Student: The target is a RecA/RadA recombinase from Paenibacillaceae: MQITLNRKDNSTVALISSEGIVINNVNDALDLMANVRYQECDKMILRKEQITDDFFELKTGLAGEILQKYTNYQMRVAIVGEFTGYNSKSLNDFIYECNQGNKILFKSTEDEALAALHQS

The starting nanobody, numbered sequentially along its chain, is: QVQLVESGGGLVQAGGSLRLSCAASGFDFSAASMNWFRRAPGKEREFVAAIDRKDDKPFYTDSVQGRFTISRDHAKNTVSLQMNSLRPEDTAVYYCAALVSTGDRAPEYWGQGTRVTVSA

Here is the predicted structure of the unmutated complex.
Amino acid sequence: MQITLNRKDNSTVALISSEGIVINNVNDALDLMANVRYQECDKMILRKEQITDDFFELKTGLAGEILQKYTNYQMRVAIVGEFTGYNSKSLNDFIYECNQGNKILFKSTEDEALAALHQS
Amino acid sequence: QVQLVESGGGLVQAGGSLRLSCAASGFDFSAASMNWFRRAPGKEREFVAAIDRKDDKPFYTDSVQGRFTISRDHAKNTVSLQMNSLRPEDTAVYYCAALVSTGDRAPEYWGQGTRVTVSA
């Protein structure tokens, strides 16, 4: 896993590079947050494929737990990937509600994620 | 065994000051990000301040910026929160939390809390 910093004005966003899944559980999400904060950064971009599929099955509780921790510790996150193919109403509603705020975002491209995270 | 023991809470009038302390044991203190959270009556626990490992860089939630100072004593394994210009909305139970990074993991530990009451 490697962290690259993208800077614009007074804003810094961490880009997470990996060859596979980085987050399998809540502890993995906290480990990642600690590494990003060690880089003196409180914003990050993840790709959908870096996160276990269980995150996107809301009945597991994993998404709620991870995102609550990131909100509590003031870590802002954007997840880049394709989110239009889901048949779950609850997942689609969750994504929509997250995107109405500025803490946890689901975007289709890295450029959209960067633009959104640098605005705050 | 990991222990975090908060102290220094009490009753204070608005505009006053308190200094909270958290004694840590049972883990590598230099490898930890130390944090303060608070829970106000009827509200969820919220982030207050953090001090990152090694370089001791502080982070604060907006509502306490400029009024609170987090500091760490590596020799005594303690983290402190100096709270100045206290307001009634700072009334809460204050919790010490540790994110102990081991490279691949950052387990989270919590203290039992210390109560701060700020009277108008």

Tutor: Every structure and binding outcome here is a computer prediction, not a measurement.

Student: What follows from changing the binder's serine 33 to aspartate, serine 101 to alanine and aspartate 104 to glycine?

Tutor: Decline, by prediction. The original residues only graze the target's Arg37, Asn35 and Asp31, respectively. The mutant has no reliable pose, and such light contacts do not explain why.

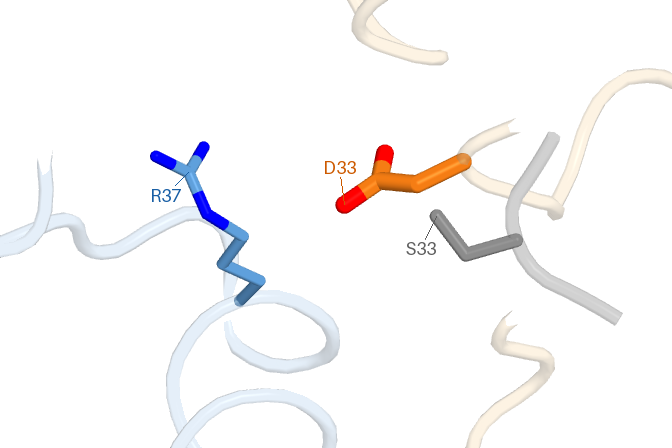
Serine 33 to aspartate near target Arg37, with the old side chain gray, the new one orange and target residues blue. Each close-up shows one of several predicted models, with close polar atoms joined by dashes; the text goes by what most predictions agree on, which may be fewer bonds.

Student: Would changing lysine 57 to arginine, aspartate 104 to asparagine and glutamate 108 to aspartate outcompete the running best?

Tutor: No, it is predicted to lose heavily. In the starting design, Glu108 of the CDR3 loop forms a salt bridge with target Lys69 and a hydrogen bond with target Tyr73. The shorter aspartate may not reach them, though the other changes could share the blame.

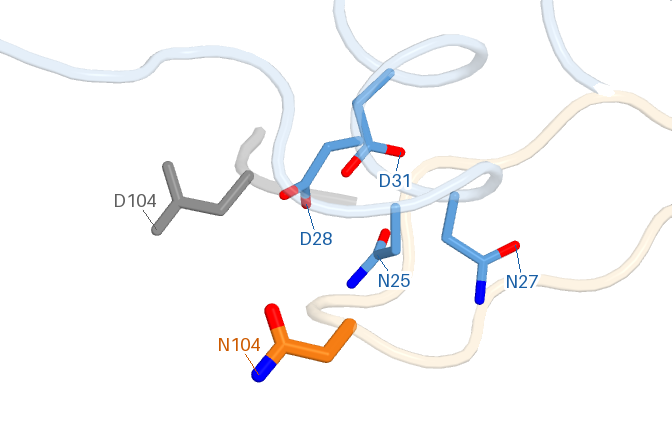
Aspartate 104 to asparagine, overlaid on the earlier pose near target Asp28 and Asp31.

Student: Briefly, how does aspartate 52 to asparagine affect binding?

Tutor: It erodes predicted binding. Asp52, in the binder's CDR2, makes a salt bridge with target Arg37. Asparagine keeps the size but drops the charge, which this pose probably needs.

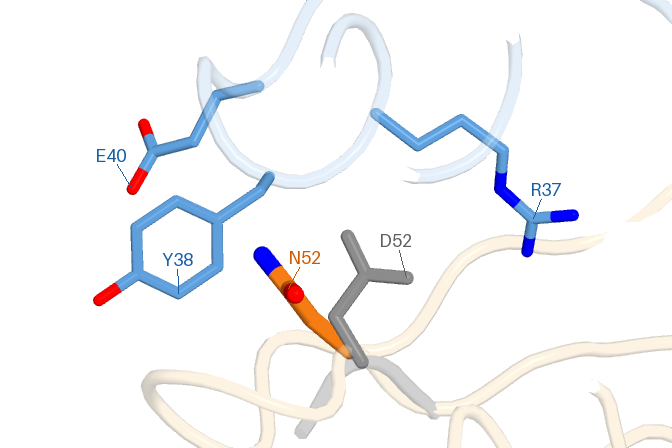
Aspartate 52 to asparagine, overlaid on the earlier pose near target Arg37.

Student: What verdict describes proline 107 to phenylalanine?

Tutor: Decline is the prediction. Binder Pro107 only brushes target Asp31, yet the mutant cannot be placed with confidence. Proline's rigidity may help shape CDR3.

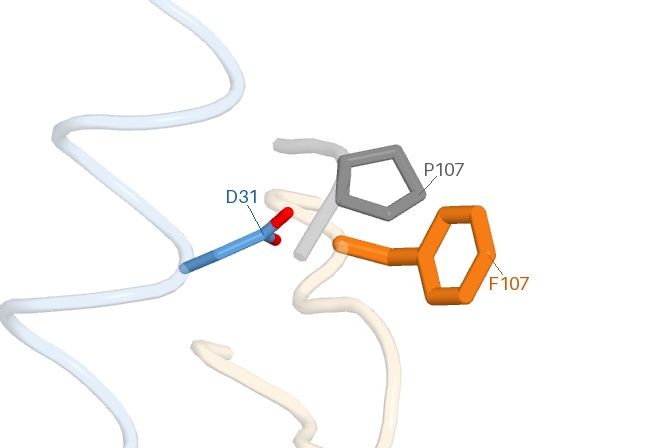
Proline 107 to phenylalanine near target Asp31.

Student: Would serine 33 to threonine with aspartate 104 to asparagine beat the running best?

Tutor: No, it is expected to lose. The old side chains hardly meet the target's Arg37 and Asp31, and no clear new pose emerges, so the cause stays open.

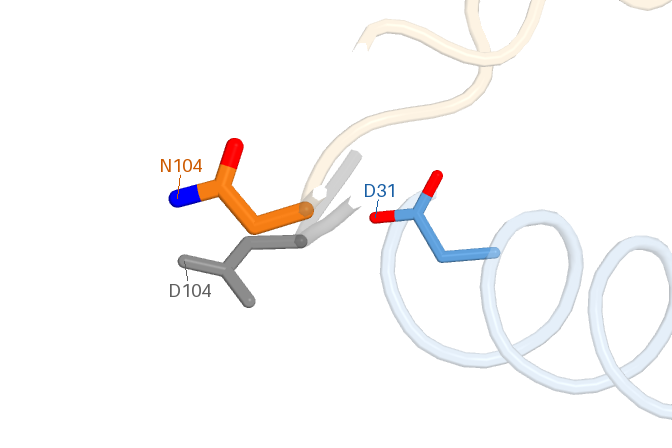
Aspartate 104 to asparagine near target Asp31.

Student: What do aspartate 52 to asparagine, lysine 57 to leucine and proline 58 to threonine do to binding?

Tutor: They weaken it in the model. Binder Lys57 and Pro58 have no lasting target contacts, so losing the salt bridge to target Arg37 is again the likely cause.

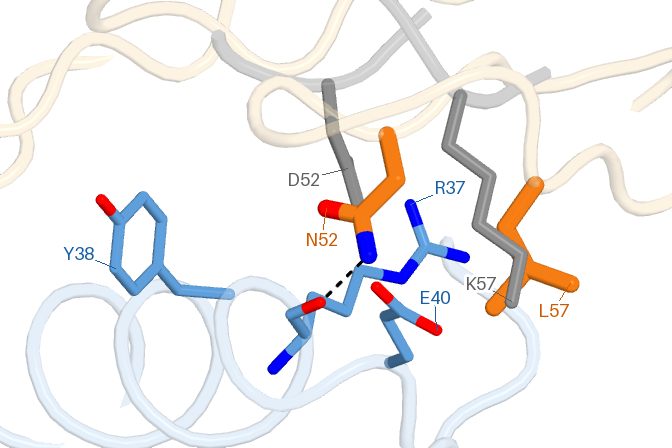
Aspartate 52 to asparagine and lysine 57 to leucine near target Arg37, Tyr38 and Glu40.

Student: And, aspartate 52 to asparagine, lysine 57 to glutamine and aspartate 104 to asparagine?

Tutor: Decline, as computed. The charge facing target Arg37 is gone again, and the accompanying changes do not make up for it. The starting design remains the running best.

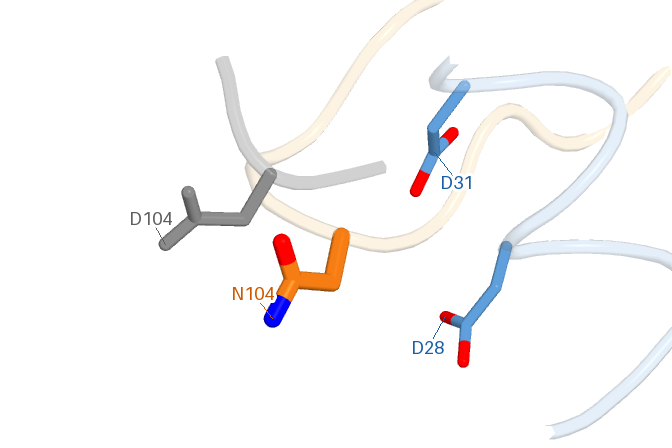
Aspartate 104 to asparagine, overlaid on the earlier pose beside target Asp28 and Asp31.

Student: Would lysine 57 to phenylalanine, aspartate 104 to asparagine and proline 107 to phenylalanine outcompete it?

Tutor: Yes, by a wide predicted margin, and all three carry forward. Binder Phe57 rests against target Glu40, where lysine had no stable partner, while Asn104 and Phe107 make no steady contact. The pose shifts: binder Phe59 meets target Arg37 and Asp42, binder Thr61 hydrogen-bonds to target Gln74, and CDR3 releases target Asp31. No single change can take the credit, and Phe107 alone was unfavorable.

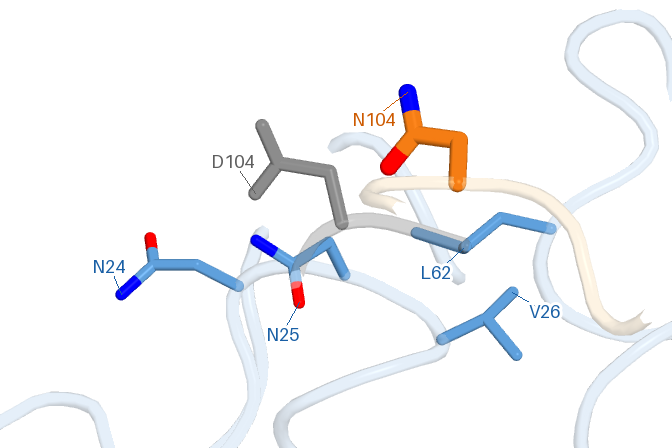
Aspartate 104 to asparagine near target Val26 and Leu62, with the old binder overlaid on the new pose.

Student: How do phenylalanine 59 to glutamate and glutamate 108 to valine alter binding?

Tutor: They sharply erode modelled binding. Binder Phe59 lies against target Arg37, Cys41 and Asp42, so glutamate would put a negative charge near another. Valine cannot keep the polar bonds to target Lys69 and Tyr73. Either change could be responsible.

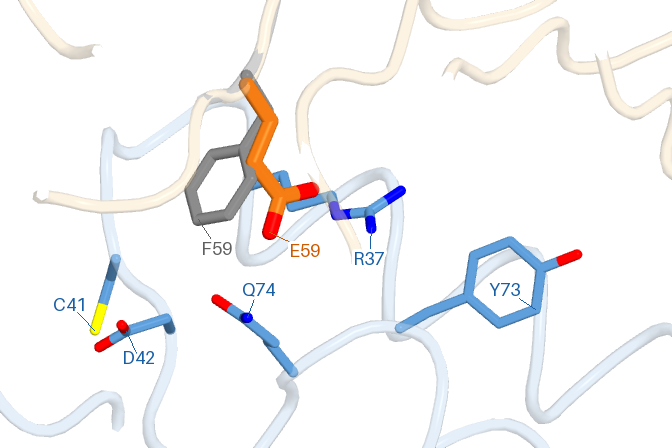
Phenylalanine 59 to glutamate, overlaid on the earlier pose near target Arg37, Cys41 and Asp42.

Student: A verdict on aspartate 52 to methionine with asparagine 104 to arginine?

Tutor: Decline, predicted to be steep. Binder Asp52 now only skims target Arg37, and Asn104 has no regular partner, so lost contacts explain little. The longer side chains may be hard to accommodate.

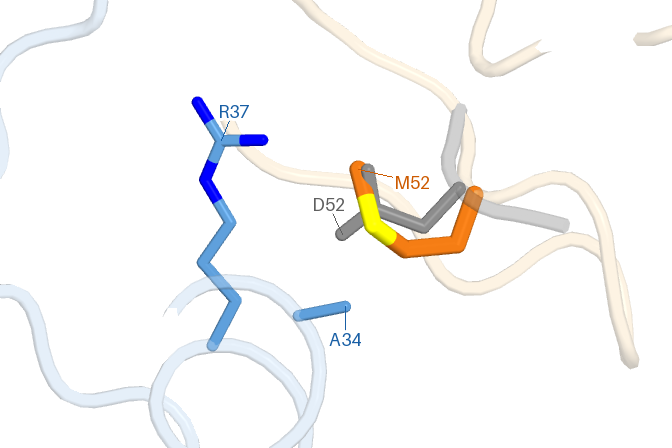
Aspartate 52 to methionine, overlaid on the earlier pose near target Ala34 and Arg37.

Student: Would aspartate 52 to phenylalanine with phenylalanine 57 to leucine win against the running best?

Tutor: No, it is expected to fall far behind. Binder Phe52 gains contact with target Arg37 and Glu40, but Leu57 scarcely reaches that glutamate, and the shifted pose loses the hydrogen bond to target Gln74. More contact at one position need not improve the whole interface.

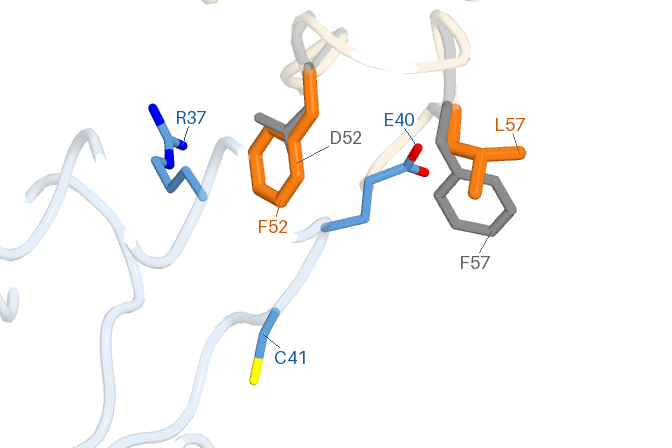
Aspartate 52 to phenylalanine and phenylalanine 57 to leucine near target Arg37 and Glu40, with the old binder overlaid.

Student: What does aspartate 52 to serine do?

Tutor: It boosts predicted binding and joins the running best. Ser52 lightly touches target Ala34 instead of Arg37. As the pose moves, binder Asn35 and Arg53 gain hydrogen bonds to target Tyr73 and Asn27, respectively, though some packing elsewhere is lost. With the original salt bridge already gone, a smaller residue may let the binder settle.

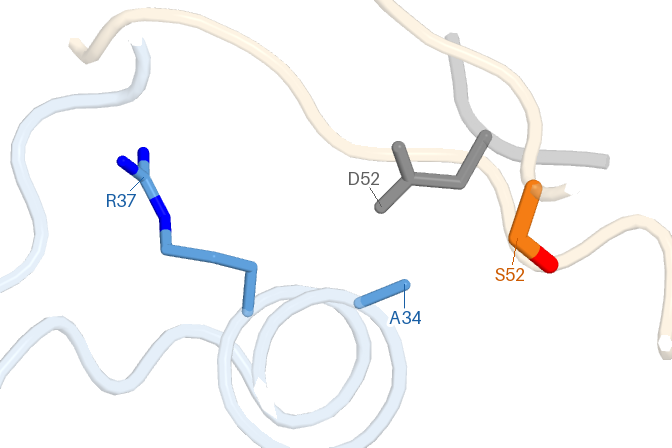
Aspartate 52 to serine near target Ala34 and Arg37.

Student: What is the verdict on glycine 103 to asparagine with arginine 105 to glycine?

Tutor: Decline, a large one in the model. Binder Gly103 bonds backbone to backbone with target Val26, and binder Arg105 leans on target Glu65. Both contacts vanish as the pose shifts, perhaps because moving a glycine changes where the loop can bend.

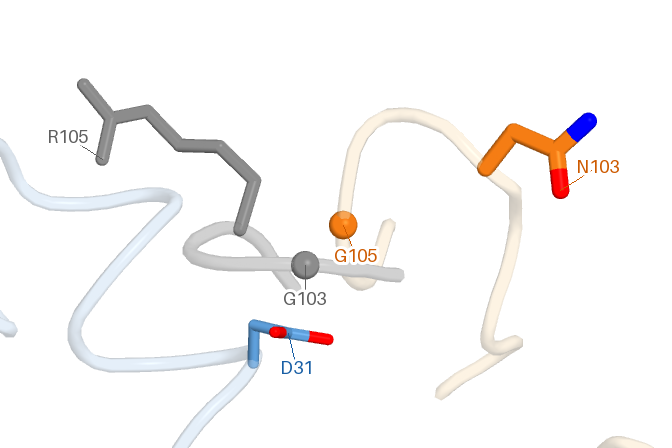
Arginine 105 to glycine and glycine 103 to asparagine near target Asp31, with the old binder overlaid.

Student: Would serine 101 to aspartate with alanine 106 to valine outcompete the running best?

Tutor: No, it is predicted to lose badly. Binder Ser101 touches target Val26 and has a backbone hydrogen bond to target Asn27; aspartate keeps neither. Binder Val106 meets target Ala34 in a shifted pose. Added charge or bulk may displace the loop.

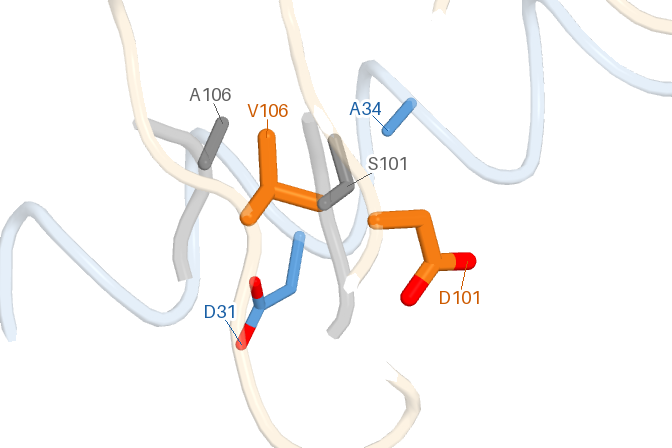
Alanine 106 to valine and serine 101 to aspartate near target Asp31 and Ala34, with the old binder overlaid.

Student: How does binding respond to serine 33 to asparagine, asparagine 35 to aspartate and arginine 53 to tyrosine?

Tutor: Computed binding drops greatly, leaving no dependable pose. Binder Arg53 bonds to target Asn27 and forms a salt bridge with target Asp31, a bridge tyrosine cannot make. Adding a charge at binder position 35, against target Tyr73, may also hurt.

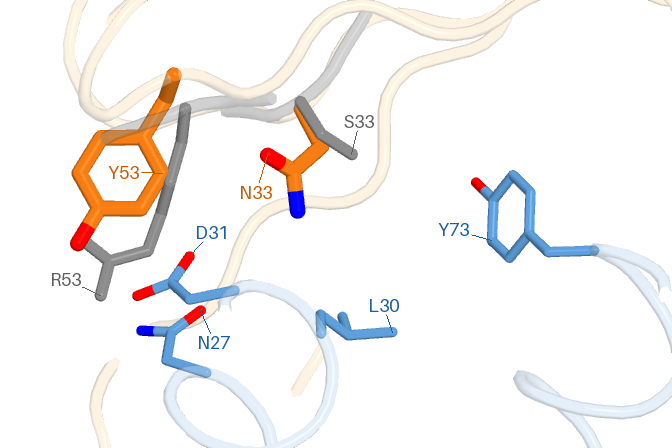
Arginine 53 to tyrosine and serine 33 to asparagine, overlaid on the earlier pose near target Asn27, Asp31 and Tyr73.

Student: Phenylalanine 59 to leucine with asparagine 104 to arginine?

Tutor: Decline, expected to be severe. The binder's Phe59 ring nestles among target Met33, Ala34, Arg37 and Tyr73, whereas leucine merely grazes Arg37. Binder Asn104 bonds to the backbone of target Thr60 and touches target Leu62; arginine does neither. Both losses probably matter.

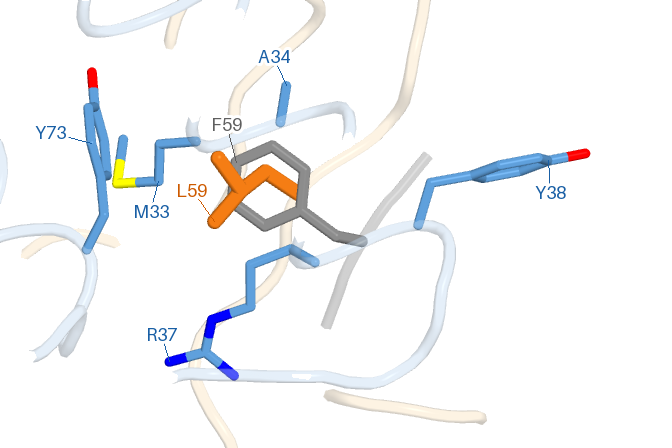
Phenylalanine 59 to leucine near target Met33, Ala34, Arg37 and Tyr73.

Student: Would arginine 105 to tyrosine beat the running best?

Tutor: No, its predicted binding is far weaker. Arginine lies against target Glu65, while tyrosine only brushes target Thr60, and binder Ser101 loses its hold on target Val26 and Asn27. A flexible, positive side chain may suit this acidic neighbor and help position the loop.

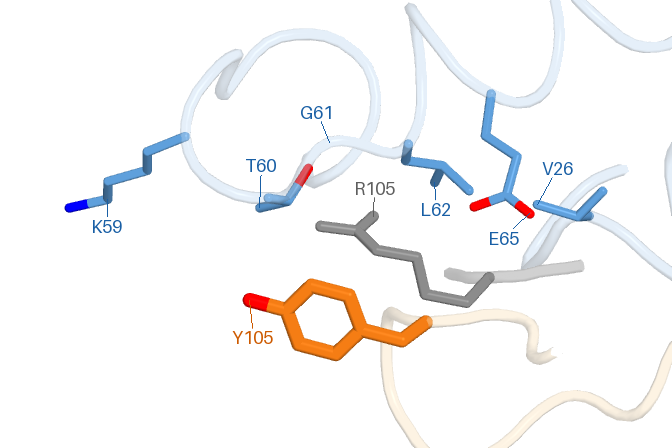
Arginine 105 to tyrosine near target Thr60 and Glu65.

Student: Briefly, what do asparagine 104 to glutamate and glutamate 108 to leucine do?

Tutor: They greatly weaken modelled binding. Leucine cannot form the salt bridge to target Lys69, and glutamate may fit poorly by the backbone of target Thr60. With no trustworthy pose, both explanations are tentative.

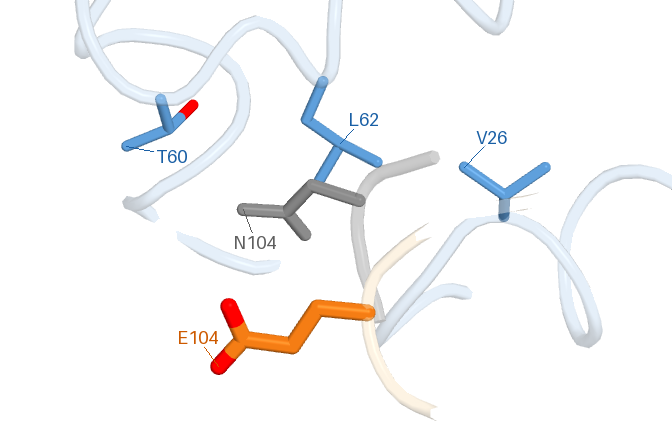
Asparagine 104 to glutamate, overlaid on the earlier pose near target Thr60 and Leu62.

Student: What verdict fits leucine 99 to valine with serine 101 to alanine?

Tutor: Improvement, by prediction, and both are kept. Binder Val99 touches target Leu30, Lys69 and Tyr73 more lightly than leucine does, while binder Ala101 preserves the contacts with target Val26 and Asn27. Binder Glu108 now also packs against target Lys69. Trimming may ease the fit, but neither change is isolated.

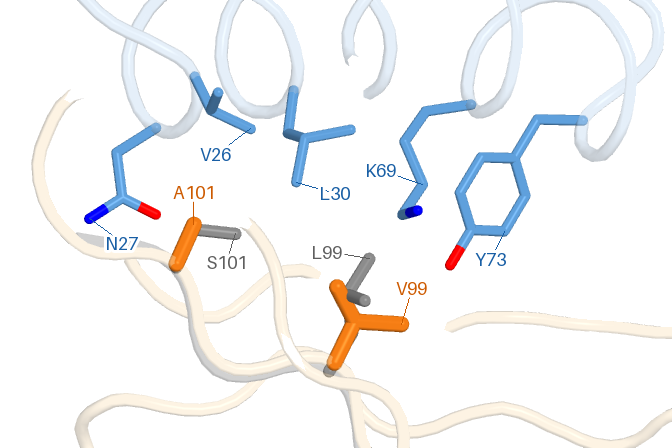
Serine 101 to alanine and leucine 99 to valine near target Val26, Asn27, Leu30, Lys69 and Tyr73.

Student: Which design is best overall?

Tutor: That mutant, predicted to bind far better than the start, with a confidently modelled interface. It carries Ser52, Phe57, Val99, Ala101, Asn104 and Phe107: QVQLVESGGGLVQAGGSLRLSCAASGFDFSAASMNWFRRAPGKEREFVAAISRKDDFPFYTDSVQGRFTISRDHAKNTVSLQMNSLRPEDTAVYYCAAVVATGNRAFEYWGQGTRVTVSA

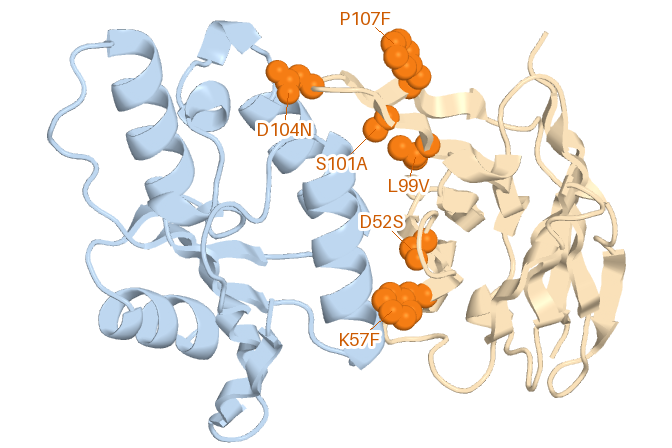
The final complex, with the target pale blue, the binder pale orange and side chains that differ from the start as orange spheres.

Student: What does this target want from a binder?

Tutor: The predictions favor aromatic rings in CDR2: Phe59 against target Met33, Ala34, Arg37 and Tyr73, and Phe57 against target Asn35 and Tyr38. They favor complementary charges, with binder Arg53 facing target Asp31 and binder Glu108 facing target Lys69, plus hydrogen bonds from binder Asn35 and Thr61 to target Tyr73 and Gln74.

In CDR3 they favor small residues at 101 and 103 for backbone bonds to target Asn27 and Val26, asparagine at 104 beside target Leu62, and arginine at 105. Binder position 52 depends on the pose, preferring aspartate to asparagine while it pairs with target Arg37, and serine afterward.

They disfavor bulk at binder position 52, acids at 35, 59 or 101, long charged residues at 104, and replacing Glu108, although all of these warnings come from mutants with several changes at once.